# Side-chain choices in a minibinder for a winged helix protein

A lone serine sits among the largely hydrophobic side chains of this site on the target, a winged helix DNA-binding domain-containing protein. Facing it is a 67-residue minibinder that makes contact through two helices. All structures and effects on binding here are a prediction model's estimates, not measurements.

Target sequence: MTHPRHALDGLIHAPVRLSVMALLAAAETAESRFLRDTVEIGGSLLSRHIDTLEKAGHVRVEKGFVGKRSRTWLPLTDSGRAAFQDYTSALRRITGADLASGRDPGRPPPPGDPSRPPATRA

Starting binder: SELEEEASSKLRAIEKLFEFIEARRALADSGGVNEEEARRNVERALREFFAAHKAFVSFNERKRRRQ

This is the structural model for those sequences.
């Protein structure tokens, strides 16, 4: 049972959930609208995927307001970050590839973009 | 191998997503200086992510059909 594919978290293996986890790993947290726009998914389908990830402990759902508008924020938990890093490590072993310039796709970039919700530019 | 190709497509999509987030950060940090170039970089990075993501999704659809 050491096949790299079997080491992959089944919840992250789904294409949409992988994209969501990668985005949150890169950004630390994101508003749900930004996720929908970036992965081009409808709100109801995204909500189902987020529910799955939240129940697995990979994502938290935080609600708040920007002005009078309700906003939903989706921080990646430490457990979710670790699961994503394990997943990308398994992918790397399968391909034998090192990430360019020592950048690990499972490692989030420095904060900056996720602290600027996409809604502020609309 | 098919397994290696699948893993490679996923890594490409993840890499392009990280590049897109970095491009958005650079646009935000520009403060208006070189804003047009920064916007083009964000648009390019997003197109590259969509292309990589579509290839990844298409690969999984073909894999499922073979099973």

Each step modifies the incumbent, the best design so far. Target residues are marked as such; all others belong to the binder.

## Step 1: A7L/I21V/H53N

Problem: On helix 1, A7 touches target L91 and I94, and I21 touches target A26 and F34. On helix 2, H53 hydrogen-bonds to target S19. Is A7L/I21V/H53N a predicted gain or loss for binding?

Solution: Seemingly neither, so the start remains the incumbent. The pose shifts: L7 adds target L8, V21 trades target F34 for A27, and N53 keeps the hydrogen bond. Gains and losses may cancel.

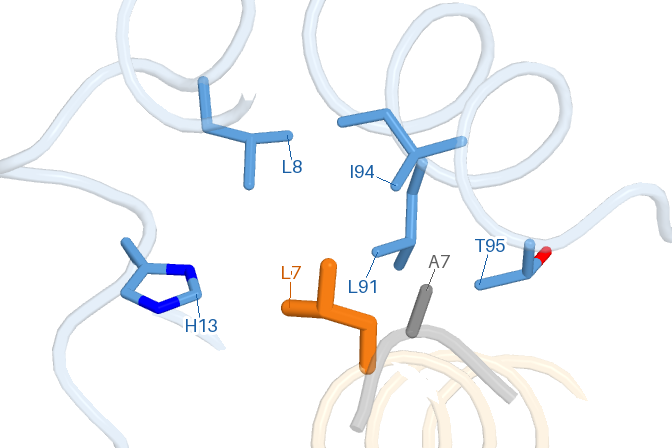
A7L near target L8, L91 and I94, with the old side chain gray, the new one orange and target residues blue. Each close-up shows one of several predicted models, with close polar atoms joined by dashes; some don't hold up in repeat predictions, and the text doesn't count them.

## Step 2: A28L

Problem: A28, on helix 1, makes no steady target contact. Is it correct to expect A28L to outperform the incumbent?

Solution: No; predicted performance is on par, and A28 stays. Leucine finds no lasting contact either, which probably explains the tie.

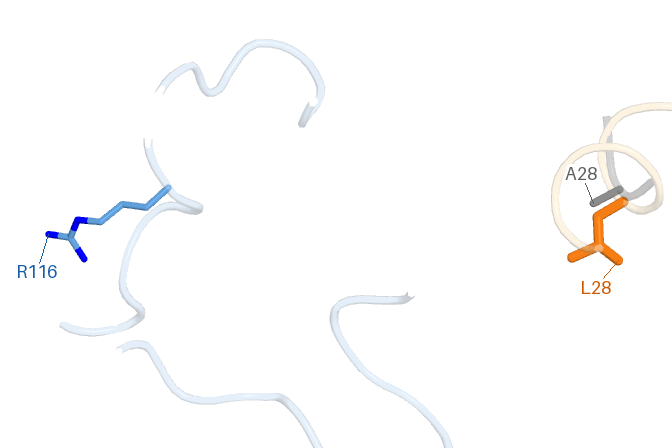
A28L with target R116.

## Step 3: R25Y/A28D/F56H

Problem: R25 and A28 lack steady contacts, while F56, on helix 2, rests against target P15 and L18. Is R25Y/A28D/F56H predicted to bind more strongly or more weakly?

Solution: Far more weakly, with no reliable pose, and it is dropped. A more polar histidine may suit that hydrophobic patch poorly, but no single substitution can be blamed.

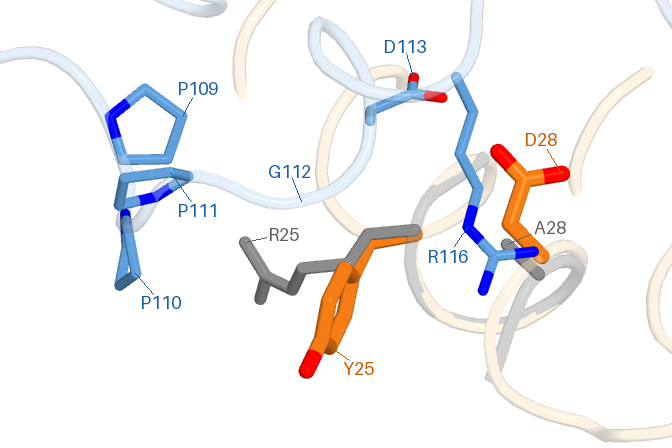
R25Y/A28D laid onto the incumbent's pose, with target P109 to D113 and R116.

## Step 4: H53L

Problem: H53 hydrogen-bonds to target S19. Predict the consequence of H53L for target engagement.

Solution: Probably much weaker engagement, so H53 stays. The binder cannot be placed with confidence. Leucine is neither polar nor a flat ring, and losing both features together may be the trouble.

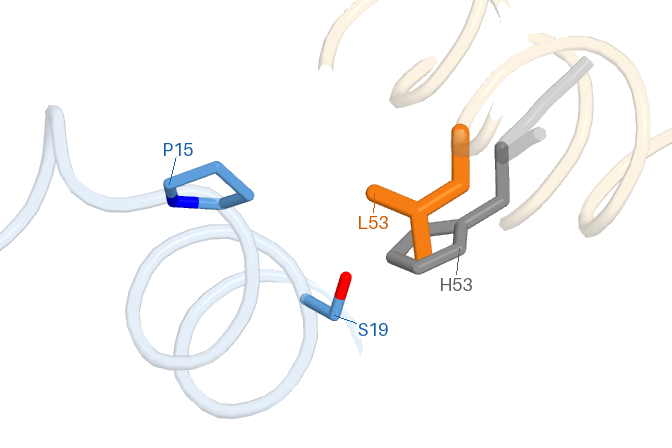
H53L with target P15 and S19.

## Step 5: L11M/I14M/E22Q

Problem: Along helix 1, L11 meets target L91, R92 and T95, I14 meets target L18, A22 and F84, and E22 has no steady partner. Does L11M/I14M/E22Q strengthen the binder's hold?

Solution: No, predicted binding gets far weaker, and the incumbent stands. No dependable pose emerges. Flexible methionines may fill this surface less snugly than branched side chains, although E22Q could also contribute.

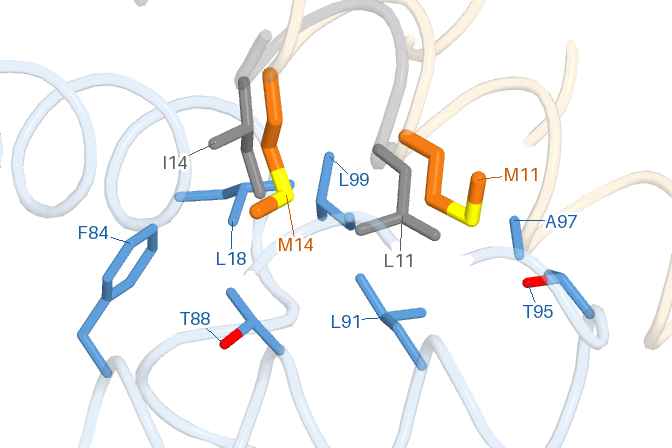
L11M/I14M with target L18, F84, L91 and T95.

## Step 6: I21Y

Problem: I21 lies against target A26 and F34. Would you expect I21Y to be a gain or a loss?

Solution: A predicted loss, so I21 stays. The pose becomes uncertain, leaving no contacts to interpret, but tyrosine may be too bulky here.

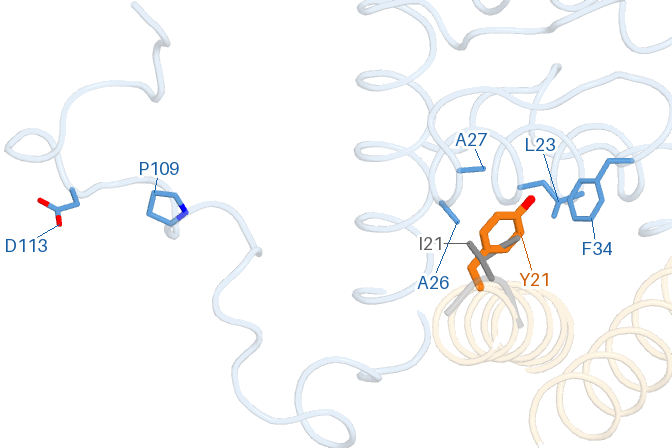
I21Y with target L23, A26, A27 and F34.

## Step 7: K10A

Problem: K10, on helix 1, hydrogen-bonds to target H13 and Y87 and leans on target L18 and L91. Is it correct to expect K10A to outperform the incumbent?

Solution: Yes; it is predicted to do so by a wide margin and becomes the incumbent. A10 touches only target L91, while E6 now hydrogen-bonds to target H13 and F20 reaches target L23. Holding a long, charged lysine against hydrophobic residues plausibly costs more than its hydrogen bonds repay.

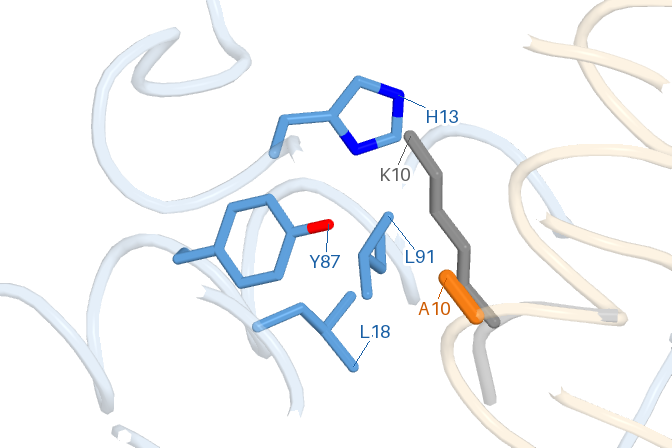
K10A with target H13, L18, Y87 and L91.

## Step 8: D29A

Problem: D29, on helix 1, has no lasting target contact. Is the D29A variant a stronger or weaker binder?

Solution: Neither, by prediction, and D29 stays. Alanine makes no steady contact either, so this charge appears to matter little.

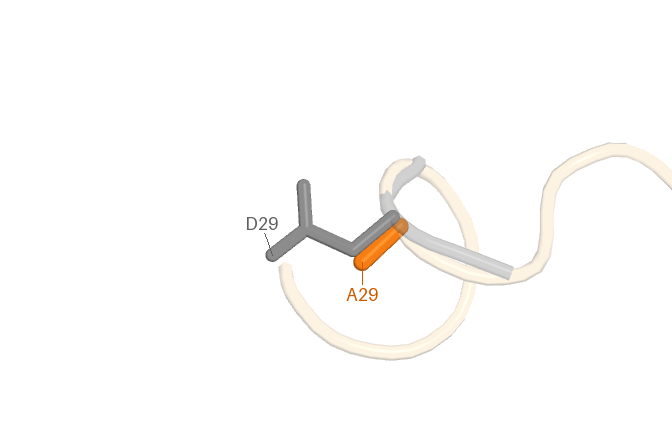
D29A, with no target residue close enough to draw.

## Step 9: E6Y/L17Q/K63Y

Problem: E6 forms a salt bridge with target R5 and a hydrogen bond with target H13. L17, midway along helix 1, touches target S19, A22 and L23. K63, on helix 2, sits near the like-charged target R5. Predict the consequence of E6Y/L17Q/K63Y.

Solution: Probably weaker engagement, so none is kept. Y6 hydrogen-bonds to target H13 and Y87, Q17 to the target S19 backbone, and Y63 to target R5. Losing the salt bridge, or placing a polar amide against hydrophobic residues, may outweigh these bonds.

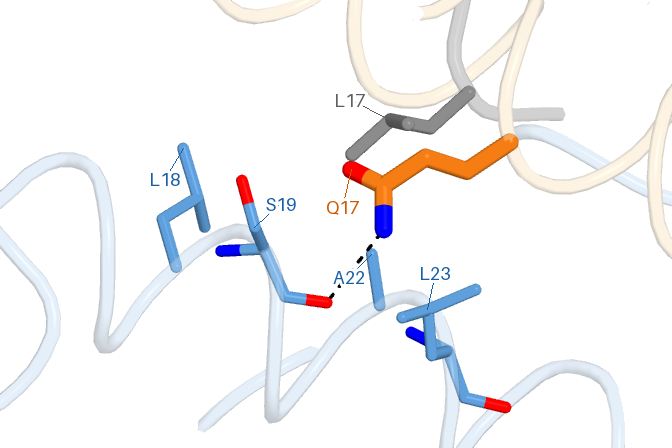
L17Q with target L18, S19, A22 and L23.

## Step 10: L46Y

Problem: L46, on helix 2, only grazes target T38. Does L46Y strengthen the binder's hold?

Solution: No, predicted binding stays roughly level, and L46 remains. Y46 hydrogen-bonds to target E40 and the target T38 backbone, but helix 1 loses contact with target L23, A25 and T95, perhaps offsetting the gain.

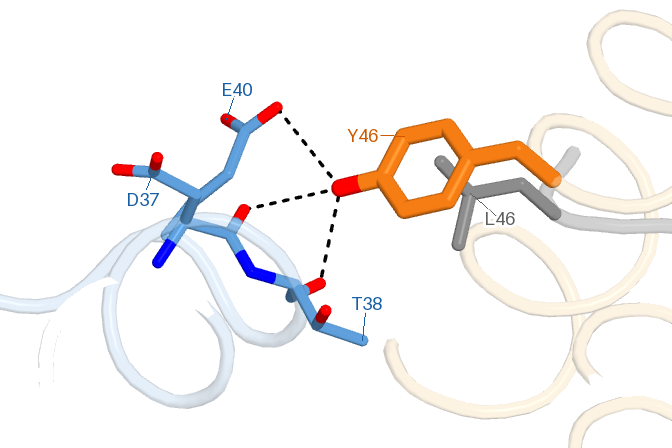
L46Y with target D37, T38 and E40.

## Step 11: L17A

Problem: L17 presses against target S19, A22 and L23. Is L17A a gain or a loss, in your view?

Solution: A predicted gain, and it joins K10A in the incumbent. A17 still touches target A22 and L23, while F49 gains target L23, T38 and V39. The smaller side chain probably lets helix 2 settle against the target.

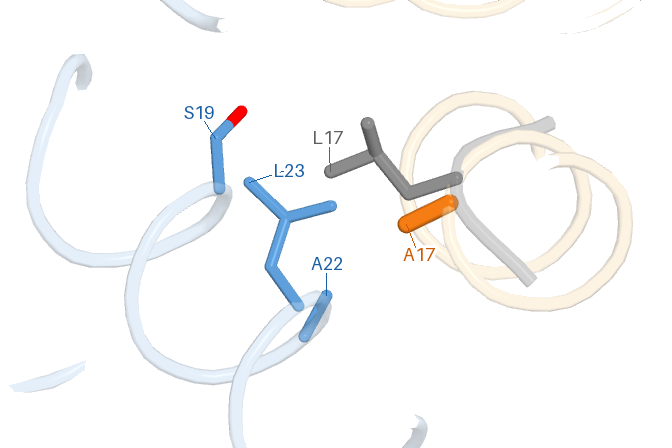
L17A with target S19, A22 and L23.

## Step 12: A13V/F50R/N60L

Problem: On helix 1, A13 brushes target L18. On helix 2, F50 rests on target V39 and E40, and N60 skims target H13 and P15. Is it correct to expect A13V/F50R/N60L to outperform the incumbent?

Solution: Yes; predicted binding improves, and all three are carried forward. V13 fits against target L18 and S19, and L60 against target P15. R50 forms a salt bridge with target E40 and hydrogen-bonds to the backbone of target D37 and T38. Fuller packing and complementary charge may both help, but their shares cannot be separated.

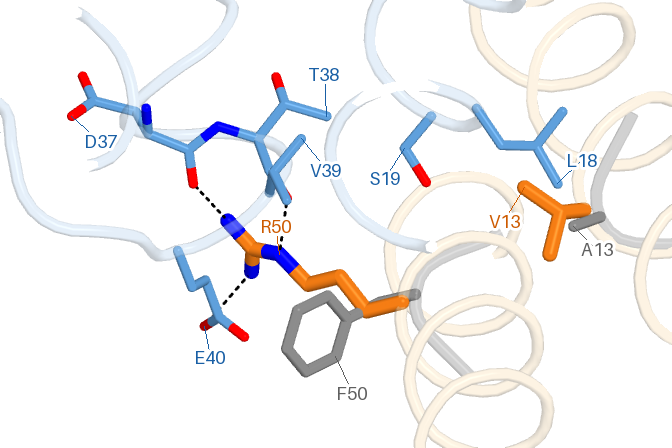
A13V/F50R with target L18, S19 and D37 to E40.

## Step 13: A17W

Problem: A17 touches target A22 and L23. Is the A17W variant a stronger or weaker binder?

Solution: Far weaker, by prediction, so A17 stays. W17 hydrogen-bonds to target S19 and extends to target L35, T38 and V39, yet L3, V13 and I14 lose contacts. The large ring probably wedges the surfaces apart, consistent with alanine's advantage over leucine.

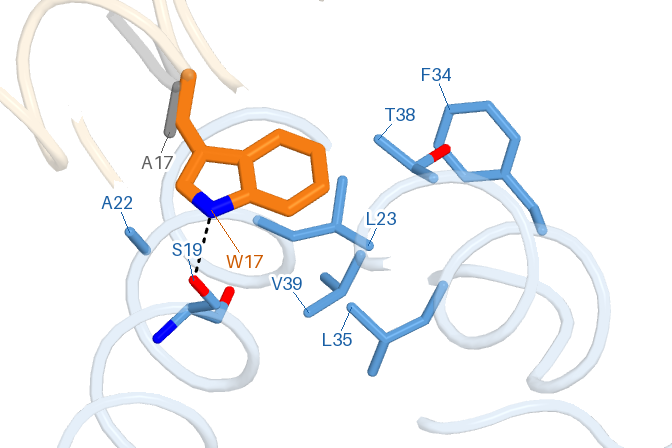
A17W with target S19, A22, L23, L35, T38 and V39.

## Step 14: A10F/L11H/F18V

Problem: A10 touches target L91, L11 meets target L91, R92 and T95, and F18 covers target A25, A26 and F84. Predict the consequence of A10F/L11H/F18V.

Solution: Probably weaker engagement, and the incumbent stands. F10 adds target L18, F84 and Y87, but H11 holds no steady contact and V18 scarcely reaches target A26. Lost hydrophobic packing is a likely cause, though crowding by F10 is also possible.

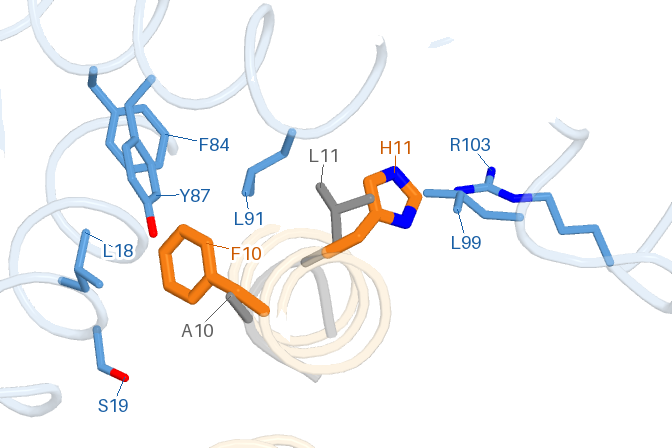
A10F/L11H with target L18, F84, Y87 and L91.

## Step 15: S8M/F49Y/F56L

Problem: S8, on helix 1, grazes target T95. On helix 2, F49 spans target S19, L23, T38 and V39, and F56 covers target H13, P15 and L18. Does S8M/F49Y/F56L strengthen the binder's hold?

Solution: No, predicted binding is about unchanged, and none is kept. M8 rests on target T95, Y49 hydrogen-bonds to target S19 but loses target L23 and V39, and L56 retains only target P15. The new interactions may balance the reduced packing.

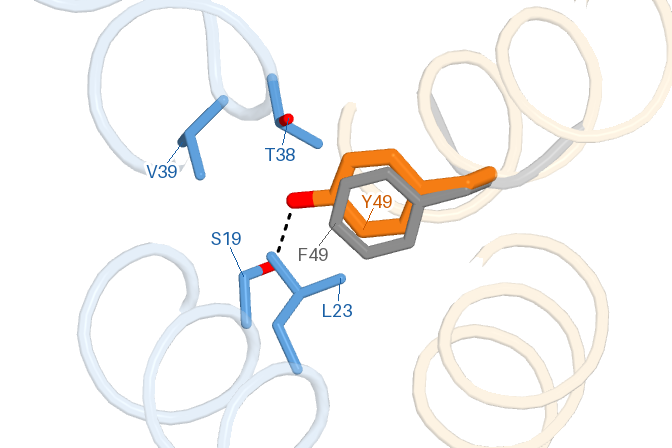
F49Y with target S19, L23, T38 and V39.

## Step 16: H53F

Problem: H53 now touches target P15 and V39 besides hydrogen-bonding to target S19. Is H53F a predicted gain or loss?

Solution: Seemingly a wash, so H53 stays. F53 lies against target P15, V16 and V39 without the hydrogen bond. A flat ring may compensate where leucine cannot, although the surrounding binder has also changed since step 4.

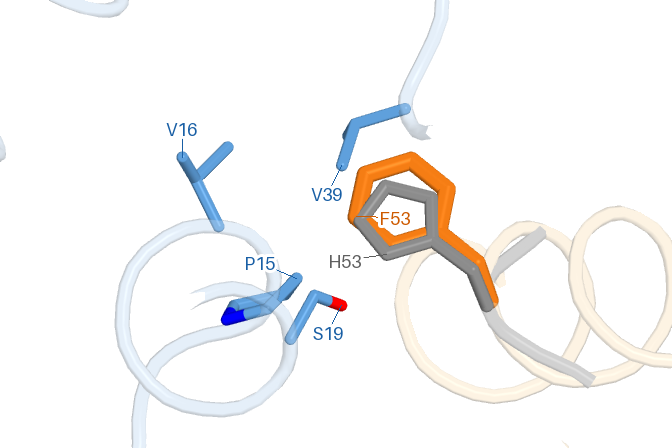
H53F with target P15, V16, S19 and V39.

## Step 17: F49M

Problem: F49 contacts target S19, L23, T38 and V39. Is it correct to expect F49M to outperform the incumbent?

Solution: No; predicted performance is on par, and F49 stays. M49 keeps those partners except target V39, suggesting that an aromatic ring is optional here.

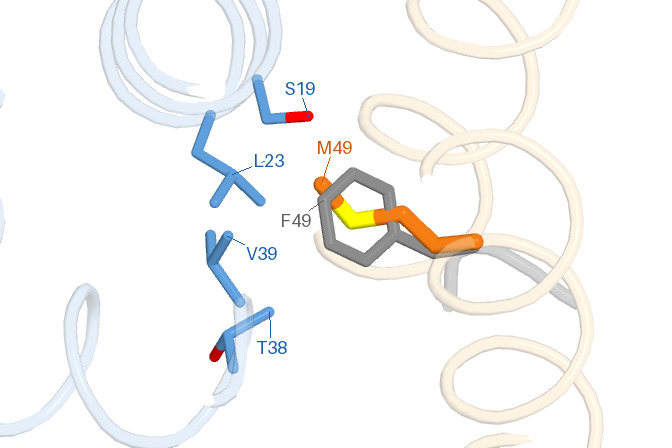
F49M with target S19, L23, T38 and V39.

## Step 18: F49L

Problem: F49 still bridges target S19, L23, T38 and V39. Is the F49L variant a stronger or weaker binder?

Solution: Neither; it is predicted to be about level, and the incumbent stands. L49 only brushes target L23 and T38, and K54 loses its salt bridge with target E40. The thinner contacts do not explain the tie.

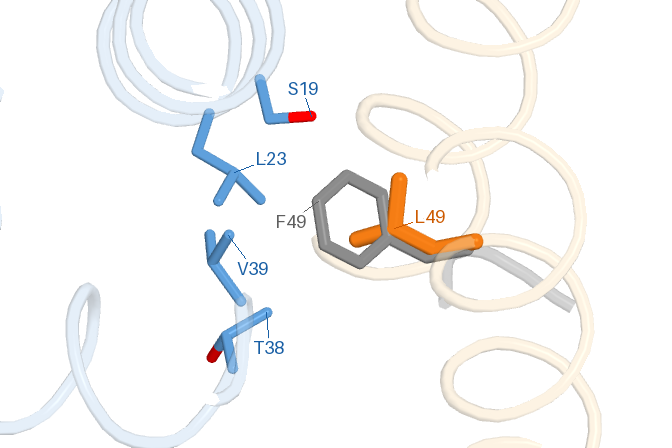
F49L with target S19, L23, T38 and V39.

## The resulting design

The best design overall carries K10A/A13V/L17A/F50R/N60L. It is predicted to bind far better than the start, with a confidently modelled interface.

Final binder: SELEEEASSALRVIEKAFEFIEARRALADSGGVNEEEARRNVERALREFRAAHKAFVSFLERKRRRQ

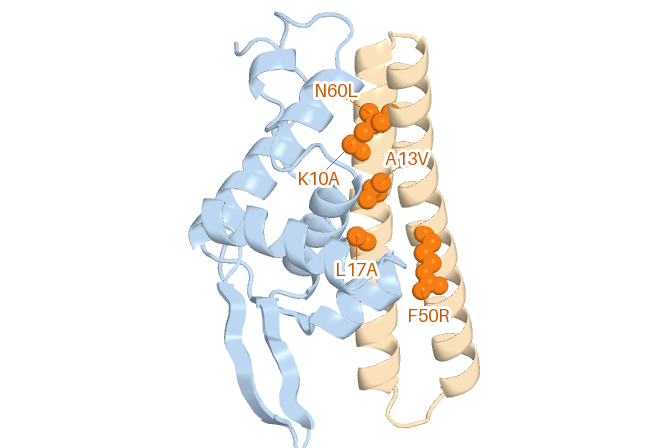
The final complex, with the target pale blue, the binder pale orange and side chains that differ from the start as orange spheres.

## What this target wants

On helix 1, the predictions favor hydrophobic side chains of well-matched size: L11 against target L91 and T95, I14 and F18 around target F84, and I21 against target A26 and F34. Among these, positions 10 and 17 do best as alanine, the only improvements traced to single substitutions.

On helix 2, they favor F56 over target P15 and L18, and the set combining R50 beside target E40 with hydrophobic L60 and helix 1's V13. Position 49 accepts phenylalanine, methionine or leucine. Position 53, by target S19, accepts histidine, phenylalanine or, alongside other substitutions, asparagine.

The predictions argue against lysine at 10, bulk at 17, tyrosine at 21 and leucine at 53. Combined changes to the hydrophobic residues at 11 and 14, or 11 and 18, also fare poorly. Extra hydrogen bonds or contacts bring little expected benefit when they disturb the fit of the surrounding helices.